A nanobody against an actinomycete antibiotic biosynthesis monooxygenase

The starting design was a 124-residue nanobody that sat with all three of its CDR loops against a surface of helices and strands on the target, an antibiotic biosynthesis monooxygenase from Actinomycetes. All structures and outcomes described here were computed rather than measured, and real binding may differ.

Target sequence: MVVFVNRLVLTGSAAELEQRYAKVADFMRAQDGIIRYRLLRSRKDPSVYFNVAEWTDQERFDRALKDPRFRSLLAPVLEVVTGEPYVTDVVLAGEAVQVG

Starting nanobody sequence: QVQLVESGGGLVQAGGSLRLSCAASRRAGSLLTYAWFRQAPGKEREFVAKILVLYDWPTYGDSVKGRFTISRDKGKNTVYLQMDSLKPEDTAVYYCAADHRLIGRTTPELFAYWGQGTQVTVSS

Predicted structure:
């Protein structure tokens, strides 16, 4: 499993980012290998967002990035943010344990 | 520290070709956007071409589309601008610019690192 984490800083409006990103998200939901994604907004600095997407493996992630539809959907997003992307490995994970 | 050094400028006849190079310093391995801008005397800097390294996506200004090609040497921190079918109006100082971020816009102020520029002169 690989996790894509992209720190986004607004250069346009938050509403535009969220609207444009929803289209990228619709594309990603249909791709082989997607596990889950979230677009997160920092409470401390509302101009900062994080895109966190979990993929089964690097190959499927790379395949999605090479699809021409990805470029057409992502390009408008990049007009309203700058990005700082990282492809990461999971080194520790767990689920909440509730006292019961 | 990131340093960008342009080379390959010079004098060329209209209709000719030149290839510009932009070598980034060793510590530039994390650069994600490279761009070329140009500035003719008395004019503002004009966007020429950009490449997003992560995706290998080129973008071109309208005035150079179809004539110029931006490319990158994989494994080296070097970006090229192949300029074909040159016209006198292409005469300018050409600047390499770069940033650690993915930059989708063409606004010069968004780029953190700049070269010193290389002169291209196209004679009739």
């Amino acid at each position: 499993m690989v996790v894509f984490v992209n720190r986004l800083v607004l250069t346009g409006s938050a509403a535009e980012l969220e609207q444009r990103y929803a289209k990228v998200a619709d594309f990603m939901r249909a791709q082989d290998g997607i596990i889950r994604y979230r677009l997160l907004r920092s409470r401390k600095d509302p101009s900062v967002y994080f895109n966190v997407a979990e993929w089964t493996d690097q190959e499927r992630f790379d395949r999605a990035l090479k699809d021409p539809r990805f470029r057409s959907l992502l390009a408008p997003v990049l007009e309203v943010v700058t990005g700082e992307p990282y492809v990461t490995d999971v080194v520790l994970a767990g689920e909440a344990v509730q006292v019961g | 520290q990131v340093q960008l050094v342009e080379s390959g400028g010079g004098l060329v006849q209209a209709g000719g070709s030149l290839r510009l190079s932009c070598a980034a310093s060793r510590r530039a391995g994390s650069l994600l956007t490279y761009a070329w801008f140009r500035q003719a005397p008395g004019k503002e800097r004009e966007f020429v071409a950009k490449i997003l390294v992560l995706y290998d996506w080129p973008t071109y200004g309208d005035s150079v589309k179809g004539r110029f090609t931006i490319s990158r040497d994989k494994g080296k921190n070097t970006v090229y601008l192949q300029m074909d079918s040159l016209k006198p109006e292409d005469t300018a100082v050409y600047y390499c610019a770069a940033d650690h971020r993915l930059i989708g816009r063409t606004t010069p102020e968004l780029f953190a690192y700049w070269g010193q520029g290389t002169q291209v002169t196209v004679s009739s």

Residues are numbered sequentially along each chain, not by an antibody scheme. In CDR2, Tyr55 lay against the target's helical residues Leu65, Phe70 and Leu74, Trp57 met its Phe70, Arg71 and Leu74, and the backbone of Pro58 formed a hydrogen bond to its Arg71. Leu54 of the same loop and Leu32 of CDR1 both rested on Pro85, in a target strand.

In CDR3, Arg101 touched target Thr82 and Glu84, while Leu102 covered target Gly83 and Pro85 and shared a main-chain hydrogen bond with Gly83. Binder Gly104 made a similar bond with target Leu78, and binder Arg105 leaned on target Glu79. Each variant carried a substitution in the nanobody and was compared with its parent, the best design up to that point.

The R105F variant was predicted to bind far less strongly than the parent. Arg105 had lain against target Glu79, and with phenylalanine there the nanobody could not be placed reliably. An aromatic ring was probably a poor replacement for a flexible, positive side chain beside an acidic residue.

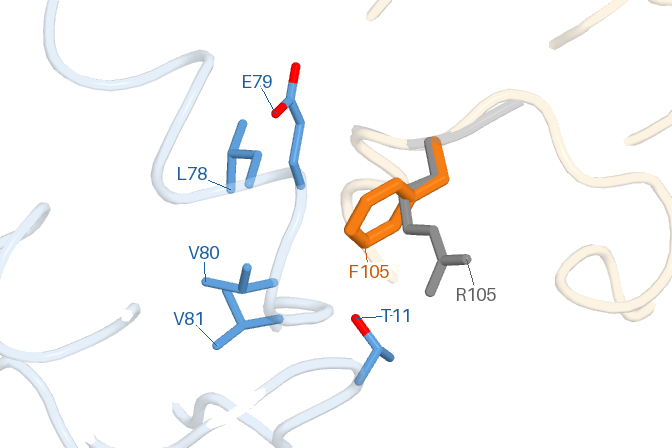
R105F laid onto the parent's pose near target Thr11, Leu78 and Glu79, with the old side chain in gray, the new one in orange and target residues in blue. Dashes in these pictures mark polar contacts in a single prediction; some don't hold up in repeat predictions, and the text doesn't count them.

What G104L did was reduce predicted binding sharply. The glycine had bonded to the backbone of target Leu78, whereas the variant had no well-defined binding mode. Such a close approach of two main chains may have left little room for a bulky side chain.

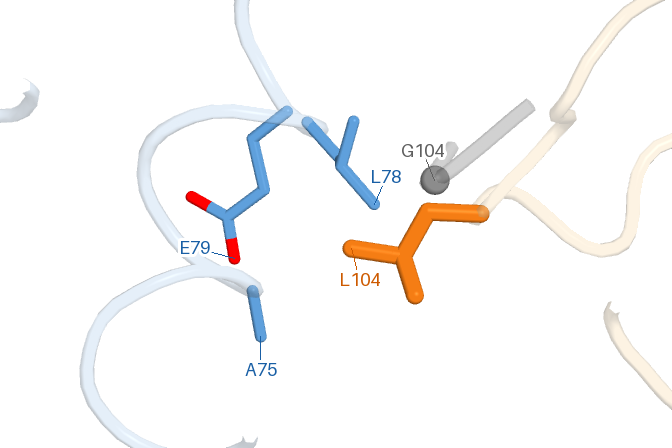
G104L beside target Ala75, Leu78 and Glu79.

Following L102S, the nanobody was expected to bind more weakly, and its position on the target became uncertain. Serine could in principle have kept the main-chain bond to target Gly83, so the likelier cost was the loss of leucine's nonpolar cover over Gly83 and Pro85.

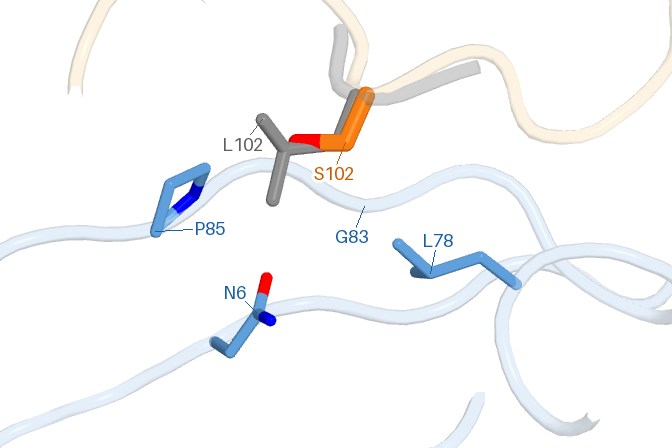
L102S laid onto the parent's pose, with target Asn6, Leu78, Gly83 and Pro85.

Y55F was evaluated for its effect on binding, and the prediction was neutral. Phenylalanine met target Leu65, Phe70 and Leu74 just as tyrosine had, suggesting that this hydrophobic patch had little use for the hydroxyl group. Tyrosine was retained.

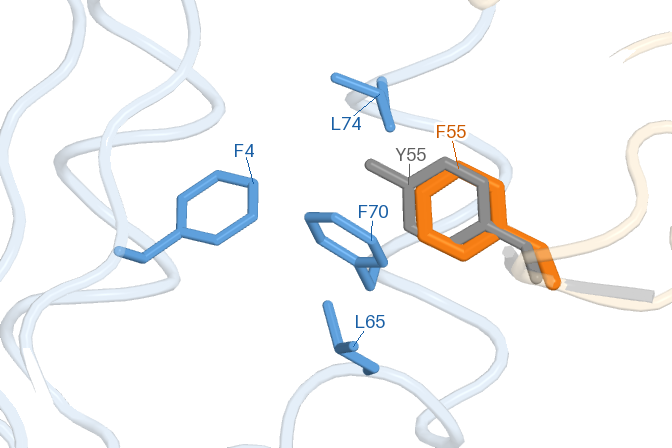
Y55F among target Phe4, Leu65, Phe70 and Leu74.

The modelled interface after G104T was plausibly less stable. No dependable arrangement replaced the one in which glycine bonded to target Leu78. Threonine is smaller and more polar than leucine, so the setback with both suggested a need for glycine's small size or its conformational freedom.

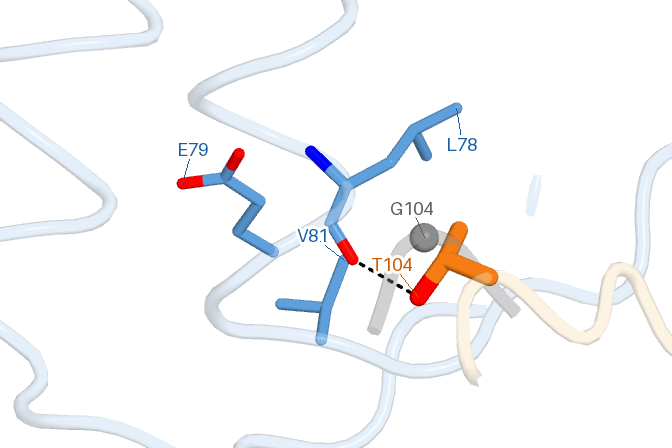
G104T beside target Leu78, Glu79 and Val81.

The H100R variant seemed, by prediction, to bind more strongly than the parent. Neither histidine nor arginine at this CDR3 position held a lasting contact with the target, and the hydrogen bond between binder Gly104 and target Leu78 was lost. The contacts therefore did not explain the gain. H100R was carried forward.

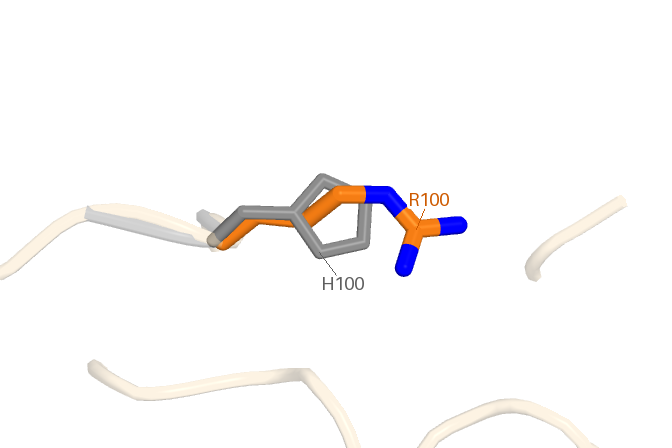
H100R, with no target residue near enough to be drawn.

The effect of Y55E was to reduce predicted binding. Tyrosine had rested on target Leu65, Phe70 and Leu74, and glutamate kept only Leu65 of these. It gained a salt bridge with target Lys66 and a backbone hydrogen bond to Arg71, but also came up against the like charge of Asp62.

Its neighbors in the binder shifted too: Leu54 traded target Pro85 for Leu65, Trp57 traded target Phe70 for Ala75, and Pro58 lost its bond to target Arg71. The new polar contacts apparently could not repay the loss of an aromatic ring from a hydrophobic patch.

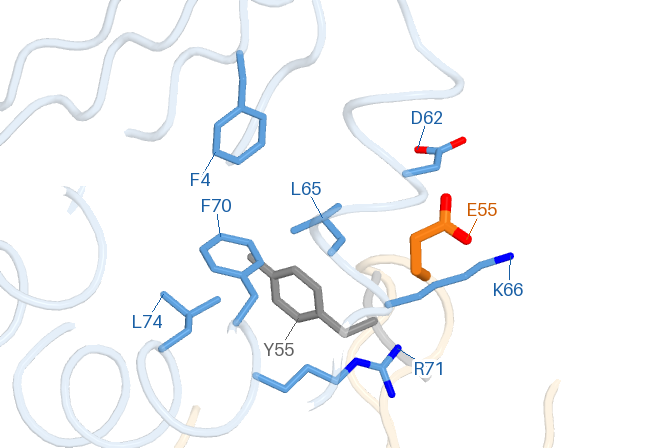
Y55E with target Asp62, Leu65, Lys66, Phe70, Arg71 and Leu74.

Following R105I, the nanobody was predicted to bind far more weakly. The arginine that had met target Glu79 was gone, and no trustworthy placement emerged. An aliphatic side chain had now failed much as an aromatic one had, which pointed to a need for arginine's charge or reach.

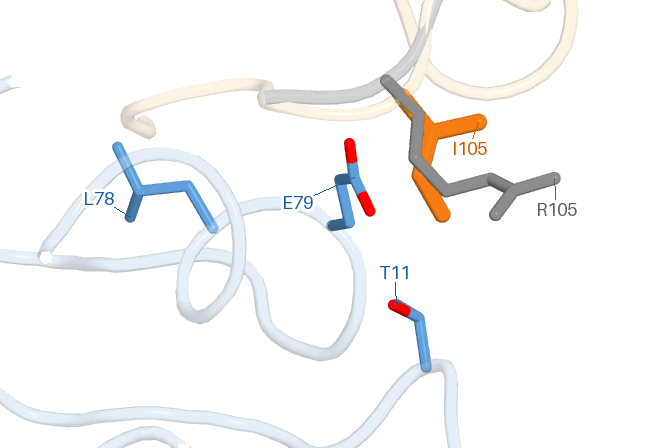
R105I laid onto the parent's pose, with target Thr11, Leu78 and Glu79.

When L32Q was assessed, the predicted effect on binding was favorable. Glutamine rested on target Pro85 as leucine had, with no new partner to account for the difference. A polar amide may have suited a partly exposed position, though this remained conjecture. L32Q joined H100R in the parent.

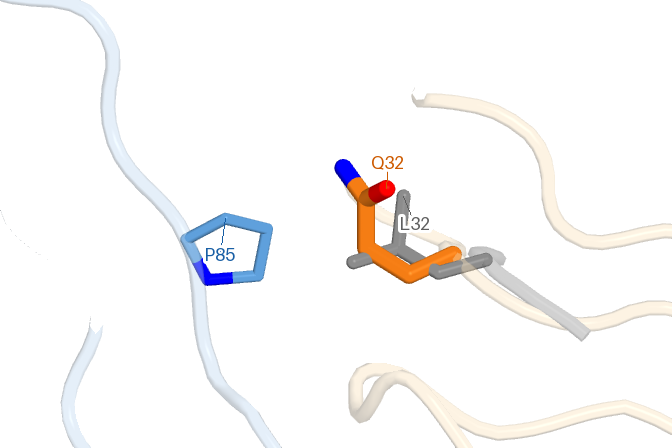
L32Q beside target Pro85.

After L54F, the modelled interface was plausibly more stable. In the parent, Leu54 touched target Phe4 and Pro85. Phenylalanine kept both and also reached the target's helical Phe61 and strand residue Val87. The larger ring appeared to fill a hydrophobic space between helix and strands more completely, with aromatic neighbors to lie against. L54F was carried forward.

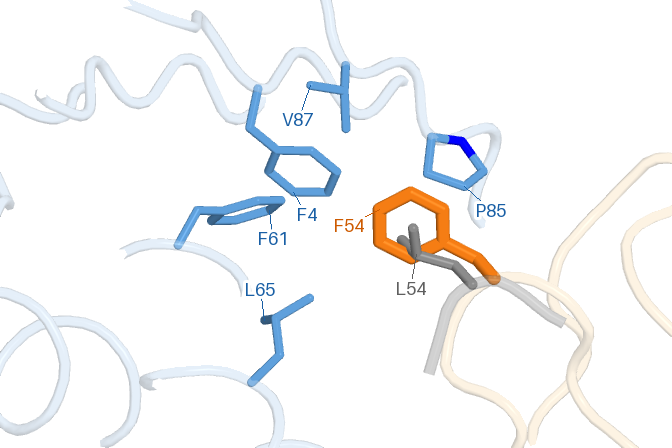
L54F among target Phe4, Phe61, Leu65, Pro85 and Val87.

The F54N variant appeared in the prediction to bind far less strongly than its parent. Asparagine held none of the ring's contacts with target Phe4, Phe61, Pro85 and Val87. Binder Tyr55 also let go of target Phe70 and Leu74, gaining a backbone hydrogen bond to Arg71, while binder Trp57 exchanged target Phe70 for Ala75. A hydrophobic residue at position 54 thus seemed to help seat the rest of CDR2.

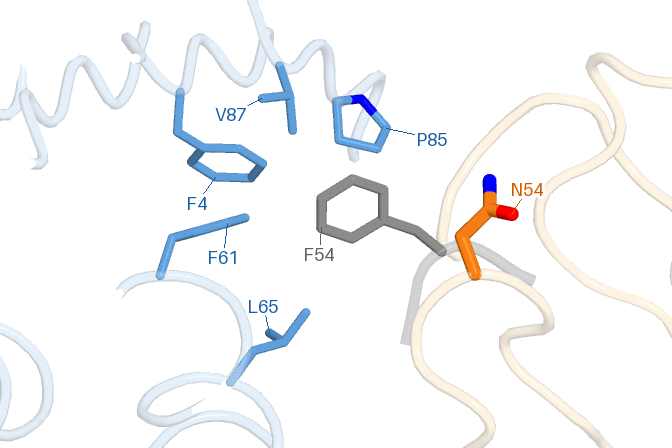
F54N among target Phe4, Phe61, Leu65, Pro85 and Val87.

A28G essentially left predicted binding as it was. Neither alanine nor glycine at this CDR1 position engaged the target consistently, so the methyl group probably contributed little. The parent kept its alanine.

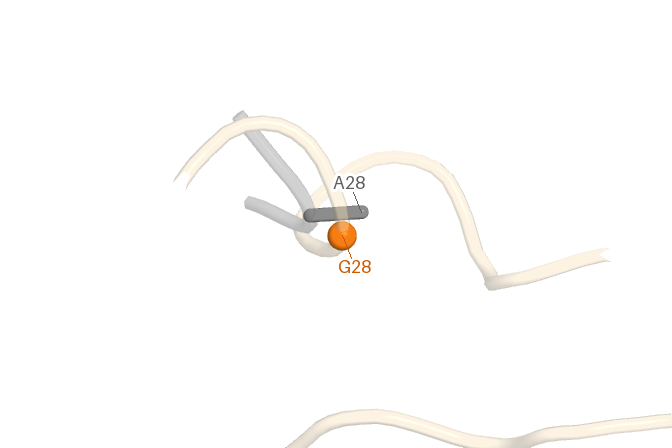
A28G, with no target residue within drawing range.

Following L31I, the nanobody was expected to bind about as strongly as before. Although next in sequence to binder Gln32, position 31 had no regular partner on the target with either isomer, and the substitution was not adopted.

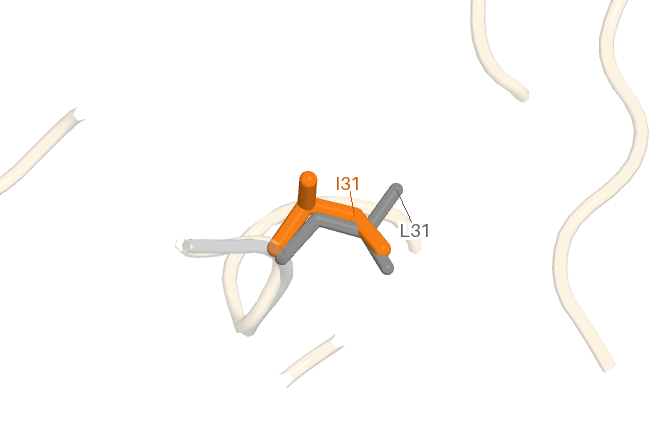
L31I, with no target residue close enough to show.

T107G was judged neutral in its computed effect on binding. This CDR3 threonine made no persistent contact with the target, nor did the glycine that replaced it. Any added flexibility brought no evident benefit, and the parent stood.

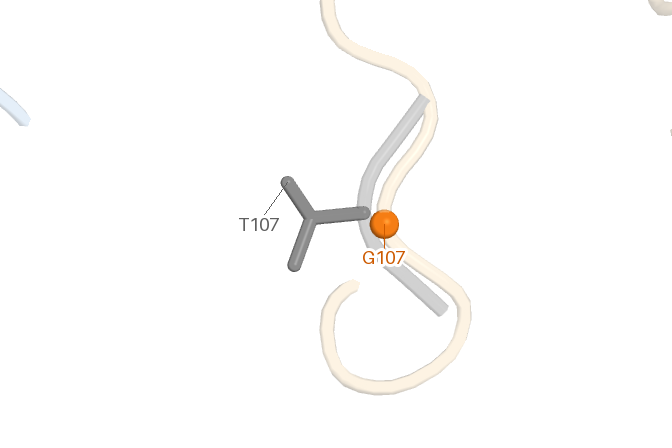
T107G, with no target residue near enough to appear.

The modelled interface after S30G was plausibly as stable as before. Position 30 in CDR1 lacked a settled contact in either form. Elsewhere, binder Arg105 gained a hydrogen bond to the backbone of target Glu79, but this came with no overall advantage, and serine was kept.

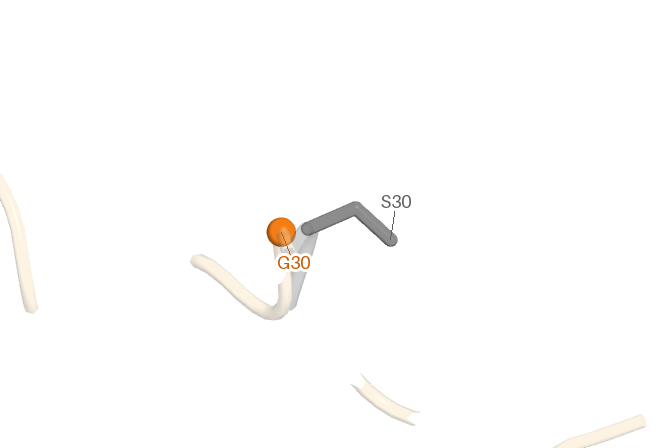
S30G, with the target too distant to be drawn.

The L102M variant was predicted to bind about as strongly as the parent. Methionine preserved the main-chain bond to target Gly83 and the cover over Gly83 and Pro85. It also reached target Leu78, while binder Arg101 lost touch with target Glu84. Set beside the serine result, this suggested that nonpolar bulk mattered here more than exact shape. Leucine stayed.

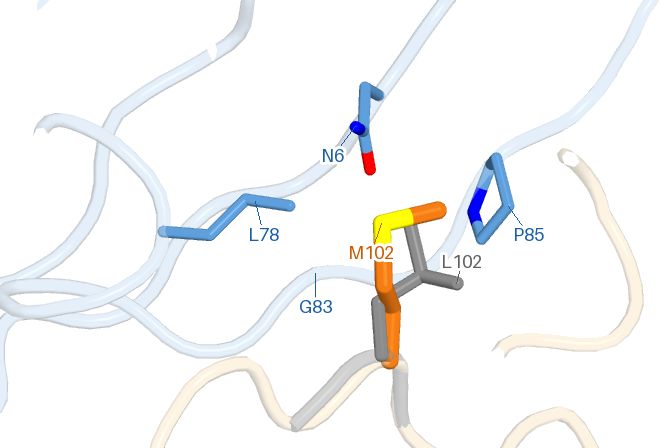
L102M with target Asn6, Leu78, Gly83 and Pro85.

What F54K did was greatly reduce predicted binding. Where the ring had nestled among target Phe4, Phe61, Pro85 and Val87, lysine only grazed Phe4, Leu65 and Val87. Its slender chain probably filled the space poorly, and its charge would have been costly to bury among nonpolar groups.

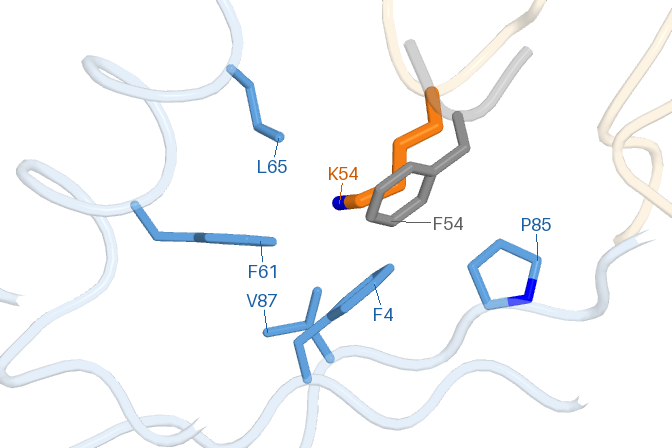
F54K among target Phe4, Phe61, Leu65, Pro85 and Val87.

The best design overall was L32Q/L54F/H100R. It was predicted to bind far better than the starting design, and its interface was modelled with confidence.

Final nanobody sequence: QVQLVESGGGLVQAGGSLRLSCAASRRAGSLQTYAWFRQAPGKEREFVAKILVFYDWPTYGDSVKGRFTISRDKGKNTVYLQMDSLKPEDTAVYYCAADRRLIGRTTPELFAYWGQGTQVTVSS

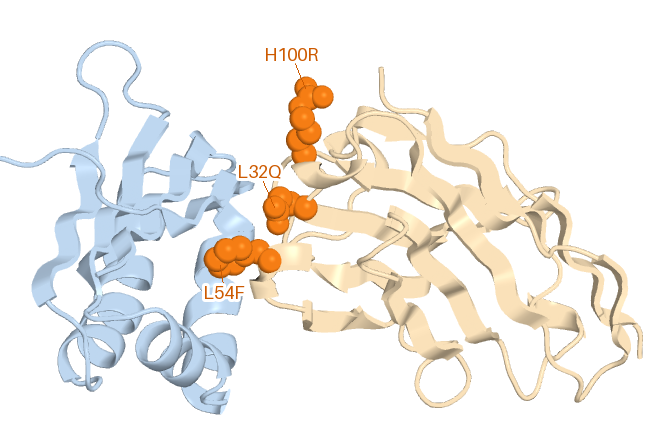
The whole final complex, with the target in pale blue, the nanobody in pale orange and the side chains of L32Q/L54F/H100R as orange spheres.

The predictions favored a binder that presented an aromatic CDR2 to the target's hydrophobic surface. Phenylalanine was the best residue tried at position 54, tyrosine and phenylalanine served alike at 55, and Trp57 and Pro58, which were never varied, completed the contact with the helical region. In CDR3, beside the untested Arg101, they favored leucine or methionine at 102 against the target strand, glycine at 104, and arginine at 105 next to target Glu79. Glutamine at 32 and arginine at 100 were also preferred, for reasons the contacts did not reveal, while the substitutions tried at 28, 30, 31 and 107 made little difference. The changes to avoid, by these predictions, were asparagine or lysine at 54, a negative charge at 55, a small polar residue at 102, added bulk at 104, and a hydrophobic replacement for Arg105.